Designing a minibinder against a Vibrio YfiR family protein

The site on this Vibrio YfiR family protein mixes oily and charged chemistry. Leucines and aromatic rings, which favor burial, sit among arginines and lysines, whose charged tips need water or a polar partner. A binder has to cover the first kind without stranding the second. Here a script made substitutions in a 63-residue minibinder, always starting from the best design so far. All structures and binding outcomes were predicted, and none was measured.

Target sequence: MSNLSKLLTLFLTLLAYFSPVYSYAGEREFALKAGFLYNFARYSTGEWFDENVDDQYVICSLDPDFVEVAGNTLKKQIVKSRPIKTRQITAPESGCHTLFVTKAVSNNFINSTEFKNSMIVGQQSSFIADGGHISFFLAGGKIRFEVSPENLSNAGIKLSSKVLRLGRIVDGSKTP

Starting binder: NEDEPSEEELDEMMREFFADMAKQFVKNYKELGDELGMTEEELEDMYVDYMFGLSSESEEEEE

Predicted complex (target, then binder):
Amino acid sequence: MSNLSKLLTLFLTLLAYFSPVYSYAGEREFALKAGFLYNFARYSTGEWFDENVDDQYVICSLDPDFVEVAGNTLKKQIVKSRPIKTRQITAPESGCHTLFVTKAVSNNFINSTEFKNSMIVGQQSSFIADGGHISFFLAGGKIRFEVSPENLSNAGIKLSSKVLRLGRIVDGSKTP
Amino acid sequence: NEDEPSEEELDEMMREFFADMAKQFVKNYKELGDELGMTEEELEDMYVDYMFGLSSESEEEEE
């Protein structure tokens, strides 16, 4: 067998291996985080969502890849007797019960009045200090979260103590 | 510090936290599992391995 044929076979094998792995790894991370968002909503009470007024539990994100994965992951799940809708947004808008911020945004975005009654979730360091409510982080290769019960309460949201024990409780933000 | 769950307790709580989704995955893929000769438990374990693969084998810390 020629060395060129062996190199081509190796190259094609690596392409197949890396392409599925990269796709599944990113999709898997977003699917896991979507599951966290579902459970954060399921284990919360408060005024931010009213099943007598809201037809759907709406999860918003700027990230279309997250919106697609979360929509597929949560399509058969319900929150407070309502179906879940995932929505891509491009600017602050009302009607989001959960906002998930995958990439850094300005503080003006997450502190916009359109989100005053939204559960605001991110994954950046200092996210809670900037006004967020819940922030994912990695510890020992595992997804964990920080949470500010104070910031949630200011948005009319109370997270169950069962879920709070899973996370790291931190102080809320202070405005400058 | 004594109120913080151990890593093993966290893993078990996370598995319980996602139990409803794992059961829905098993339900969604039951026909494929039957064709492949997989039990519902094997399908559930596949879901756990797929979803938590980012964190799997963190005990292999050599750092």

Round 1. Asp11His + Asp20Thr + Leu54Asp had essentially no effect on predicted binding. The starting binder had no reliable placement on the target, and removing two acids from its first helix while adding one to a loop did not supply one. There were no dependable contacts to compare, and the starting design stayed.

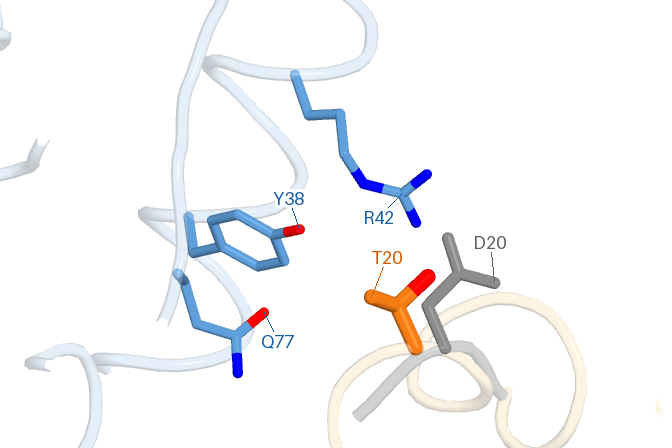
Asp20Thr near target Tyr38, Arg42 and Gln77, with the old binder laid onto the new pose; in the close-ups, old side chains are gray, new ones orange and target residues blue. In every panel, a dashed line is a polar contact in that particular model; the text follows the consensus of the predictions, so the two can differ.

Round 2. Following Phe17Leu + Phe18Leu + Asp20Val, the binder was predicted to bind less tightly. Helix 1 traded two aromatic rings and an acid for branched aliphatic side chains. Losing the broad faces of the rings may have hurt, but neither version docked convincingly, so contacts could not explain the result. The variant was dropped.

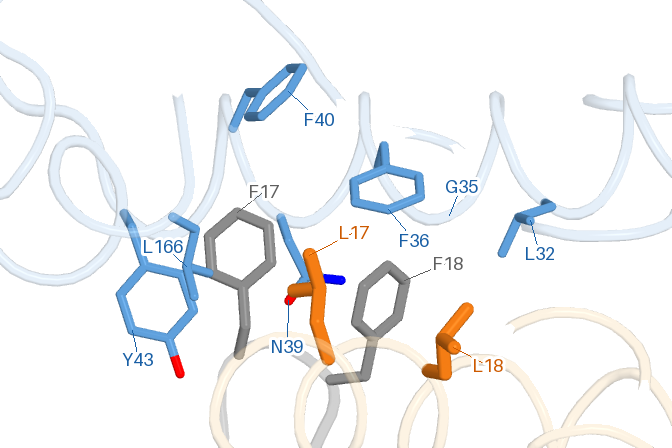
Phe17Leu + Phe18Leu near target Leu32, Gly35, Phe36 and Tyr43.

Round 3. The Asp3Glu + Met21Phe + Met51Leu variant showed better predicted binding, and a defined complex appeared. On helix 1, the new Phe21 lay against target Gly35, Tyr38, Thr73, Leu74 and Gln77. Glycine has no side chain, so it can leave room on a helix surface for a flat ring. On helix 3, Leu51 covered target Ala31 and Leu32, while Glu3, in a loop, found no lasting partner. The two hydrophobic substitutions were the likelier contributors, though neither was tested alone. All three were carried forward.

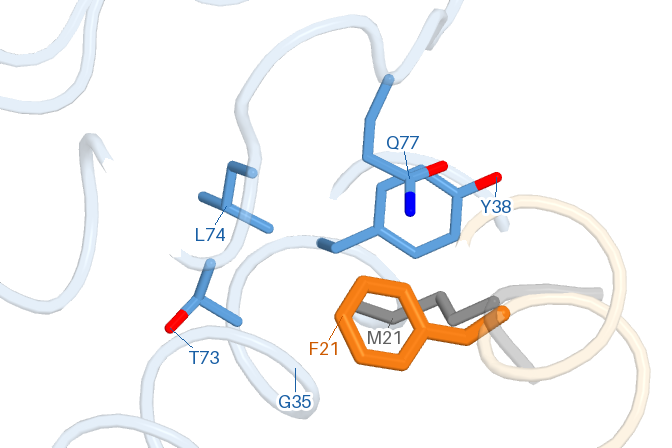
Met21Phe among target Gly35, Tyr38, Thr73, Leu74 and Gln77, with the old binder laid onto the new pose.

Round 4. In terms of predicted binding, Tyr29Phe + Leu54Thr + Ser58Ala was severely impaired. All three positions were in loops, and only binder Tyr29 had held a steady contact, resting on target Tyr17. Phenylalanine kept the ring and gave up the hydroxyl, yet the binder no longer settled in a clear position. The blame could not be divided among the three, and none was kept.

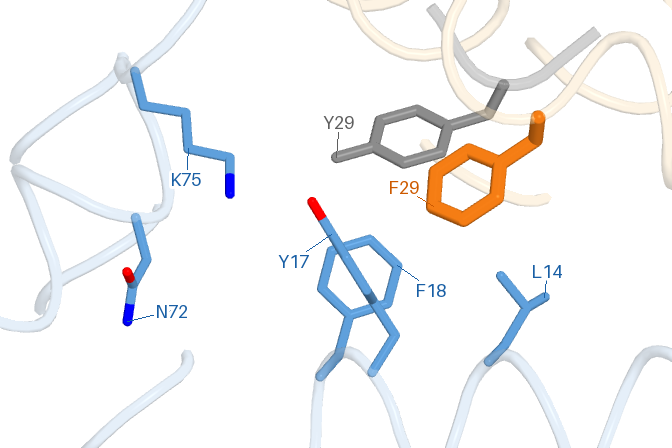
Tyr29Phe near target Tyr17, Asn72 and Lys75.

Round 5. With Phe17Met + Leu36Ile + Tyr47Arg, the modelled complex was much less stable. Binder Phe17 had sat among target Phe36, Asn39, Tyr43, Val163 and Leu166, with a backbone hydrogen bond to Asn39. Leu36 on helix 2 had only grazed target Leu10, and Tyr47 on helix 3 had only grazed target Thr73. The variant lost its defined placement and was discarded. Any of the three could have been responsible, since residues that hardly reach the target may still support the binder's own fold.

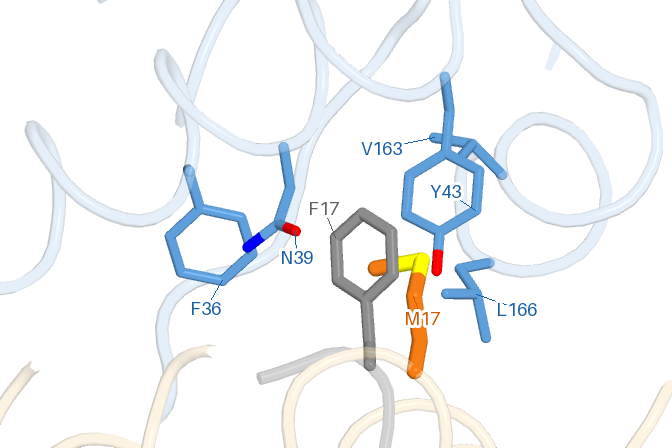
Phe17Met near target Phe36, Asn39, Tyr43, Val163 and Leu166.

Round 6. When the binder carried Tyr29Glu + Leu32Tyr + Glu63Lys, its predicted affinity fell sharply. Binder Tyr29 and Leu32, the latter on helix 2, had both leaned on target Tyr17, and the terminal Glu63 had brushed target Leu138. Putting a charge and a larger ring beside Tyr17 may have spoiled that small hydrophobic cluster. No trustworthy arrangement remained to confirm this, and the round 3 design stayed.

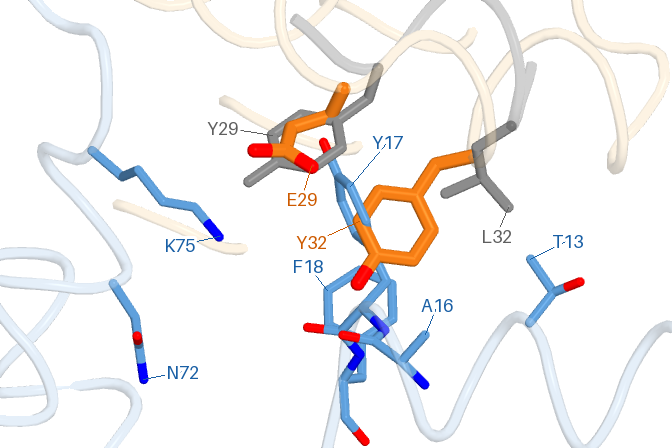
Leu32Tyr + Tyr29Glu near target Tyr17, Asn72 and Lys75, with the variant laid onto the earlier pose.

Round 7. Leu32His had an unfavorable effect on predicted binding. The leucine had offered target Tyr17 a purely nonpolar surface, and with histidine the docking became uncertain. Both replacements tried here brought in a ring with polar atoms, which suggested that an aliphatic side chain suited this spot better. Leu32 was retained.

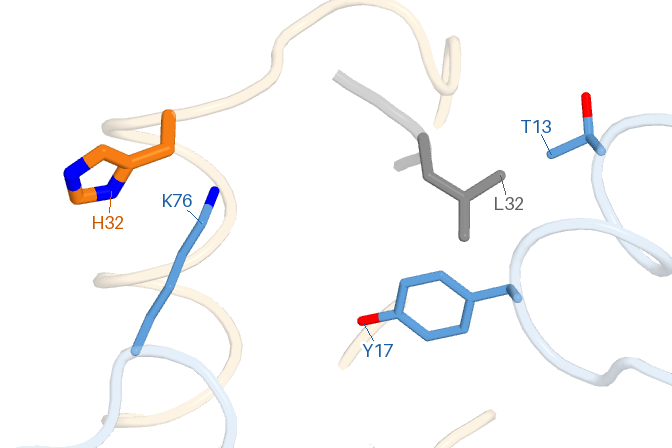
Leu32His near target Thr13, Tyr17 and Lys76, with the variant laid onto the earlier pose.

Round 8. After Tyr29Ile, the binder was expected to bind far less tightly. The loop tyrosine's contact with target Tyr17 gave way to a complex with no clear geometry. Isoleucine is hydrophobic but branches close to the backbone, so greasiness alone was evidently not enough. Phenylalanine and glutamate had also appeared in losing variants, and what all three lack is a ring bearing a polar group. Tyr29 stayed.

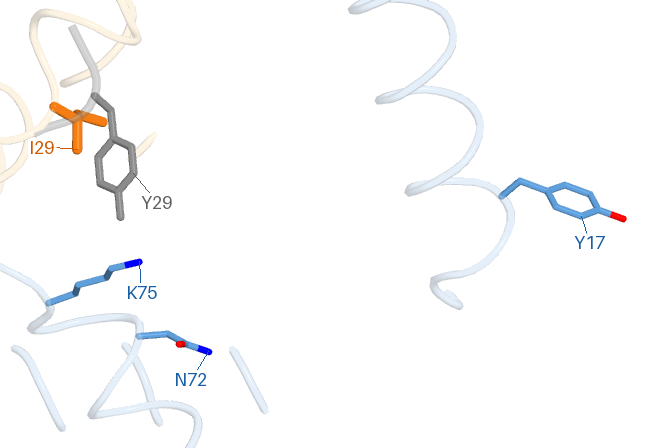
Tyr29Ile near target Tyr17, Asn72 and Lys75.

Round 9. The Met13Leu + Tyr50Glu + Glu59Asp variant showed much poorer predicted binding. Binder Met13 on helix 1 had lain against target Arg165 and Leu166, Tyr50 on helix 3 had lain against target Arg28, and Glu59 had been free in a loop. A glutamate might look like a natural partner for Arg28, but no dependable complex formed. Losing the ring was one plausible cause among the three changes, all of which were dropped.

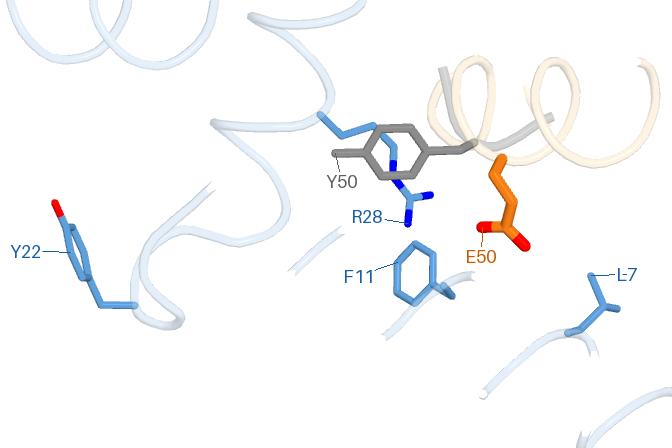
Tyr50Glu near target Phe11, Tyr22 and Arg28.

Round 10. Tyr50Met alone left predicted binding badly impaired. Where the tyrosine had met target Arg28, the methionine variant could not be placed with any certainty. An aromatic face can stack against arginine's flat, charged end, and neither methionine nor glutamate offers such a face. That would account for both results, and Tyr50 was kept.

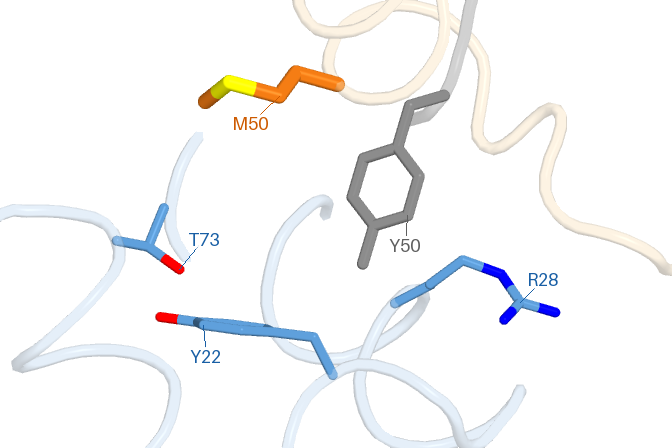
Tyr50Met near target Tyr22, Arg28 and Thr73, with the variant laid onto the earlier pose.

Round 11. Once the binder acquired Pro5Phe + Met13Glu + Leu54Gly, the computed complex was more stable. Like the methionine before it, Glu13 touched target Leu166, but it turned simple packing against Arg165 into a salt bridge. Phe5 lightly touched the same pair, which the proline had not steadily reached, and position 54 remained off the interface. The binder also shifted, bringing its Phe25 onto target Thr73 and taking its Gln24 off target Gln77. The charge pair was an appealing explanation, though it was not isolated. This became the best design so far.

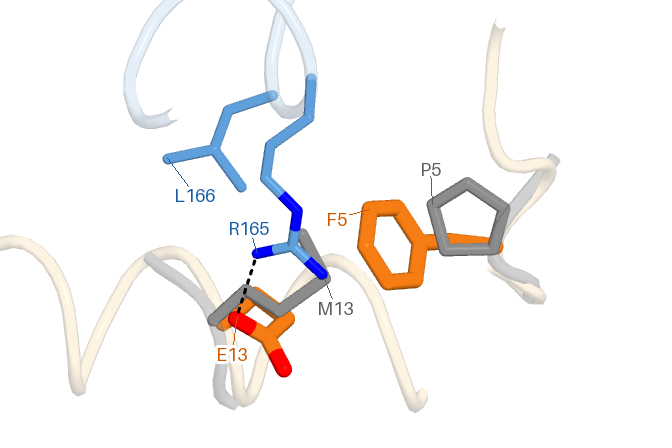
Met13Glu + Pro5Phe beside target Arg165 and Leu166.

Round 12. With Glu59Leu, predicted affinity held roughly steady. Neither side chain engaged the target from this loop near the binder's C-terminus, so the new hydrophobic surface had no partner there. The binder moved, and its Asn28 lost a hydrogen bond to the backbone of target Lys75 at no evident cost. The substitution was not adopted.

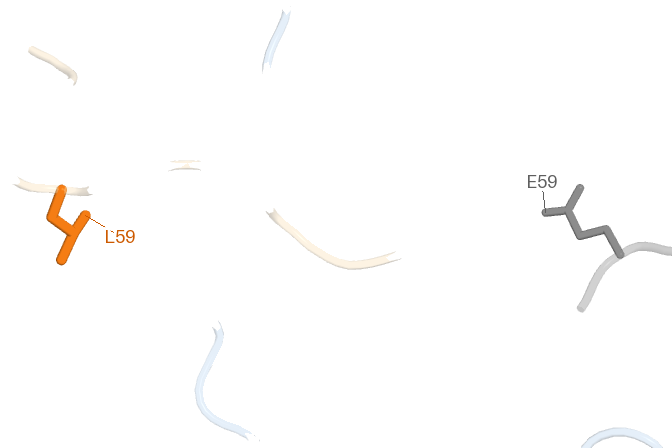
Glu59Leu, with the old binder laid onto the new pose and no target residue close enough to draw.

Round 13. The predicted effect of Tyr29His was favorable. Since the shift in round 11, binder Tyr29 had lacked a steady target contact, whereas histidine just reached target Asn72. Nearby, binder Asn28 gained a hydrogen bond to the backbone of target Lys76 and Gln24 returned to target Gln77, although Phe25 eased away from Thr73. A compact polar ring may have helped the end of helix 1 settle against this polar target loop. That fitted the earlier losses at position 29, though those came from a different pose. His29 was carried forward.

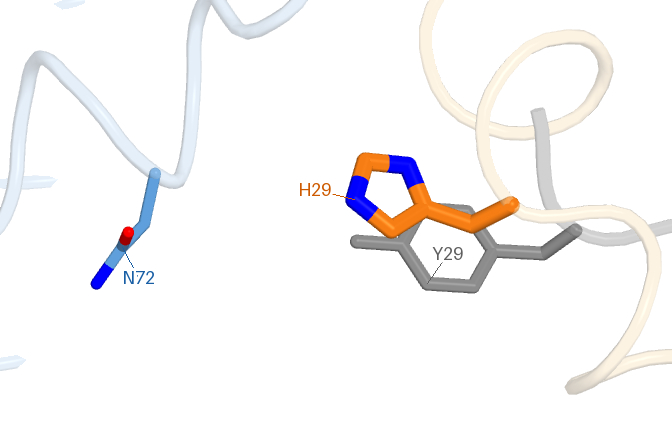
Tyr29His beside target Asn72.

Round 14. Following Glu59Leu, now on the His29 background, the binder was predicted to bind about as tightly as the best design so far. Position 59 again had no lasting contact. Elsewhere, binder Glu31 met target Tyr17 and binder Leu32 met target Leu14, while Phe5 left target Arg165. These exchanges brought no net benefit, and Glu59 stayed.

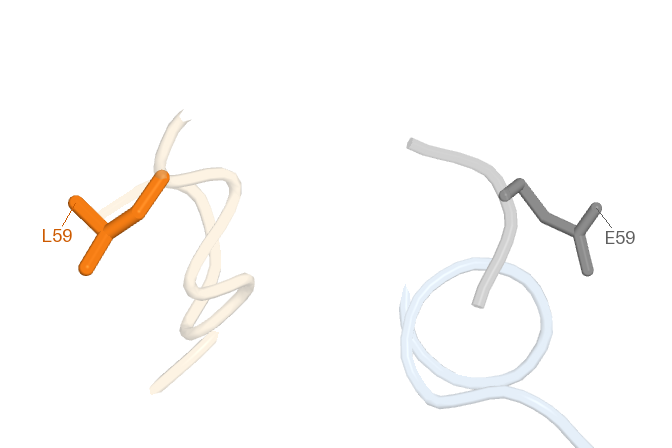
Glu59Leu, away from any target residue, with the old binder laid onto the new pose.

Round 15. The Phe5Glu + Phe18Tyr + Phe25His variant showed far weaker predicted binding. Binder Phe5 had rested on target Arg165, Phe18 had covered target Leu32, Gly35 and Phe36, and Phe25 had skimmed target Thr73 and Gln77. Making all three more polar left no well-defined complex. Tyr18 was a reasonable suspect, because that nonpolar patch offers little to a buried hydroxyl, but it was not tested alone. The phenylalanines were retained.

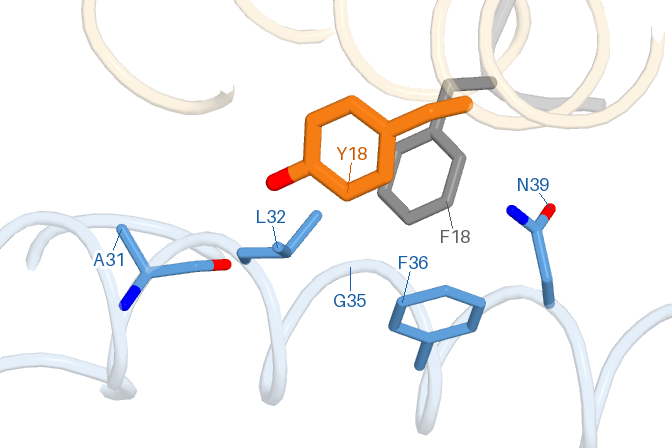
Phe18Tyr near target Leu32, Gly35 and Phe36, with the variant laid onto the earlier pose.

Round 16. Tyr50Met, applied to the current design, left modelled binding severely impaired. The tyrosine now contacted target Tyr24 as well as Arg28, and replacing it again cost the binder its clear placement. The gains made since round 10 did not compensate, which strengthened the case for a ring at this position. Tyr50 stayed.

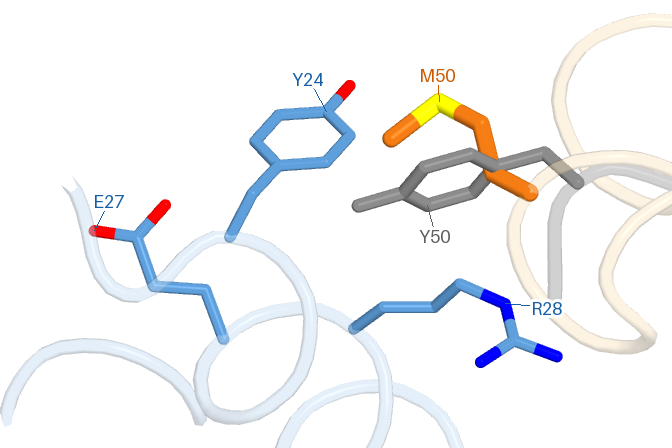
Tyr50Met near target Tyr24, Glu27 and Arg28.

Round 17. With Glu2Ser + Glu7Ala + Tyr50Phe, the predicted complex was about as stable as before. Phe50 kept the contact with target Arg28 and exchanged Tyr24 for target Phe11 and Leu14, suggesting that the ring mattered more than the hydroxyl. On helix 1, Ala7 gave up the glutamate's salt bridge to target Arg144 and kept only a faint touch. The previously free position 2, now serine, formed backbone hydrogen bonds with target Arg165 and Gly167 and lay against Leu166, while binder Asn1 reached target Ile169. Gains and losses may have cancelled, and the set was not kept.

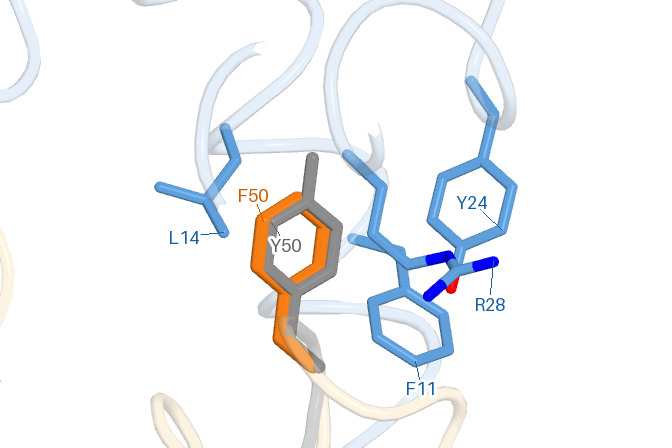
Tyr50Phe near target Phe11, Leu14, Tyr24 and Arg28, with the old binder laid onto the new pose.

Round 18. When the binder carried Phe21Tyr + Phe25Met + Leu51Trp, its computed affinity fell. Tyr21 stayed on target Gly35 and Tyr38 and reached Asn39, but let go of Thr73, Leu74 and Gln77. The bulky Trp51 kept target Leu32 while losing Ala31 and the leucine's backbone hydrogen bond to Arg28. Met25 lay against target Gln77 and hydrogen-bonded to it through its backbone, and binder Gln24 and Asn28 gained hydrogen bonds too. However, binder Phe17 lost target Phe36 and its bond to Asn39, and Glu13 lost target Leu166. The new polar contacts apparently could not repay the looser packing, and the variant was dropped.

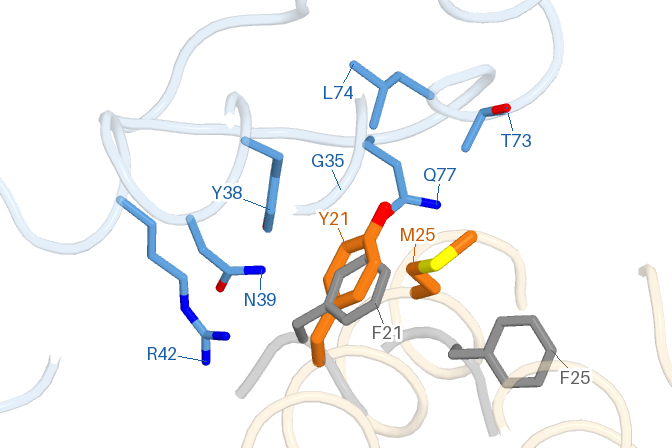
Phe21Tyr + Phe25Met near target Gly35, Tyr38, Asn39, Thr73 and Gln77.

Round 19. Phe17Met on its own had a favorable predicted effect and was kept. Methionine preserved the packing against target Phe36, Asn39, Val163 and Leu166, giving up Tyr43 and the backbone hydrogen bond to Asn39. One helical turn along, binder Phe21 gained a backbone hydrogen bond to target Gln77. A flexible, unbranched side chain may have let the helix seat better than phenylalanine allowed, or than the branched leucine of round 2 could. The same substitution had been part of the heavy loss in round 5, so that result probably reflected its companions or the earlier background.

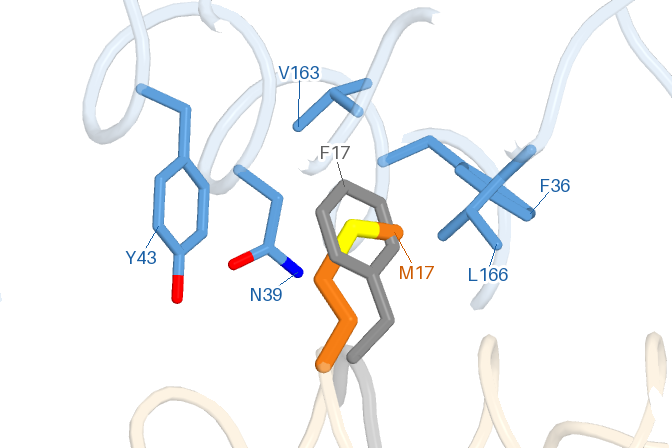
Phe17Met among target Phe36, Asn39, Tyr43, Val163 and Leu166.

The round 19 design was the best overall. It carried Asp3Glu + Pro5Phe + Met13Glu + Phe17Met + Met21Phe + Tyr29His + Met51Leu + Leu54Gly, was predicted to bind far better than the start, and had a confidently modelled interface.

Final binder: NEEEFSEEELDEEMREMFADFAKQFVKNHKELGDELGMTEEELEDMYVDYLFGGSSESEEEEE

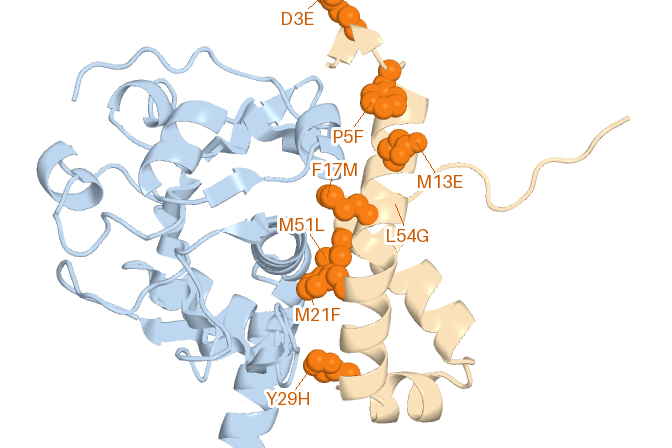
The whole final complex, with the target pale blue, the binder pale orange and the side chains that differ from the start as orange spheres.

For this target, the predictions favor a long helix with a hydrophobic middle. Binder Leu10, Met14, Met17 and Phe18 covered the surface formed by target Leu32, Phe36, Phe145, Val163 and Leu166, with methionine preferred to phenylalanine at 17. Phe21 laid its ring over target Gly35, between Tyr38 and Leu74. From helix 3, Leu51 and Phe52 added cover for target Leu32, and position 50 needed an aromatic ring against target Arg28.

Around that core, the models favor acids facing the basic residues: binder Glu7 and Asp11 at target Arg144, Asp11 also at Lys142, Glu13 at Arg165 and Asp20 at Arg42. At the far end of the helix, polar Gln24, Asn28 and His29 hydrogen-bonded to the target's backbone at Asn72, Lys75, Lys76 and Ile78.

The predictions argue against removing the ring at binder position 50, and against isoleucine at 29 or histidine at 32, both tested in the earlier pose. On weaker evidence from combined substitutions, they also disfavor hydroxyls on the rings at 18 and 21 and a tryptophan at 51. Extra hydrophobicity at position 59, away from the target, brought no predicted gain.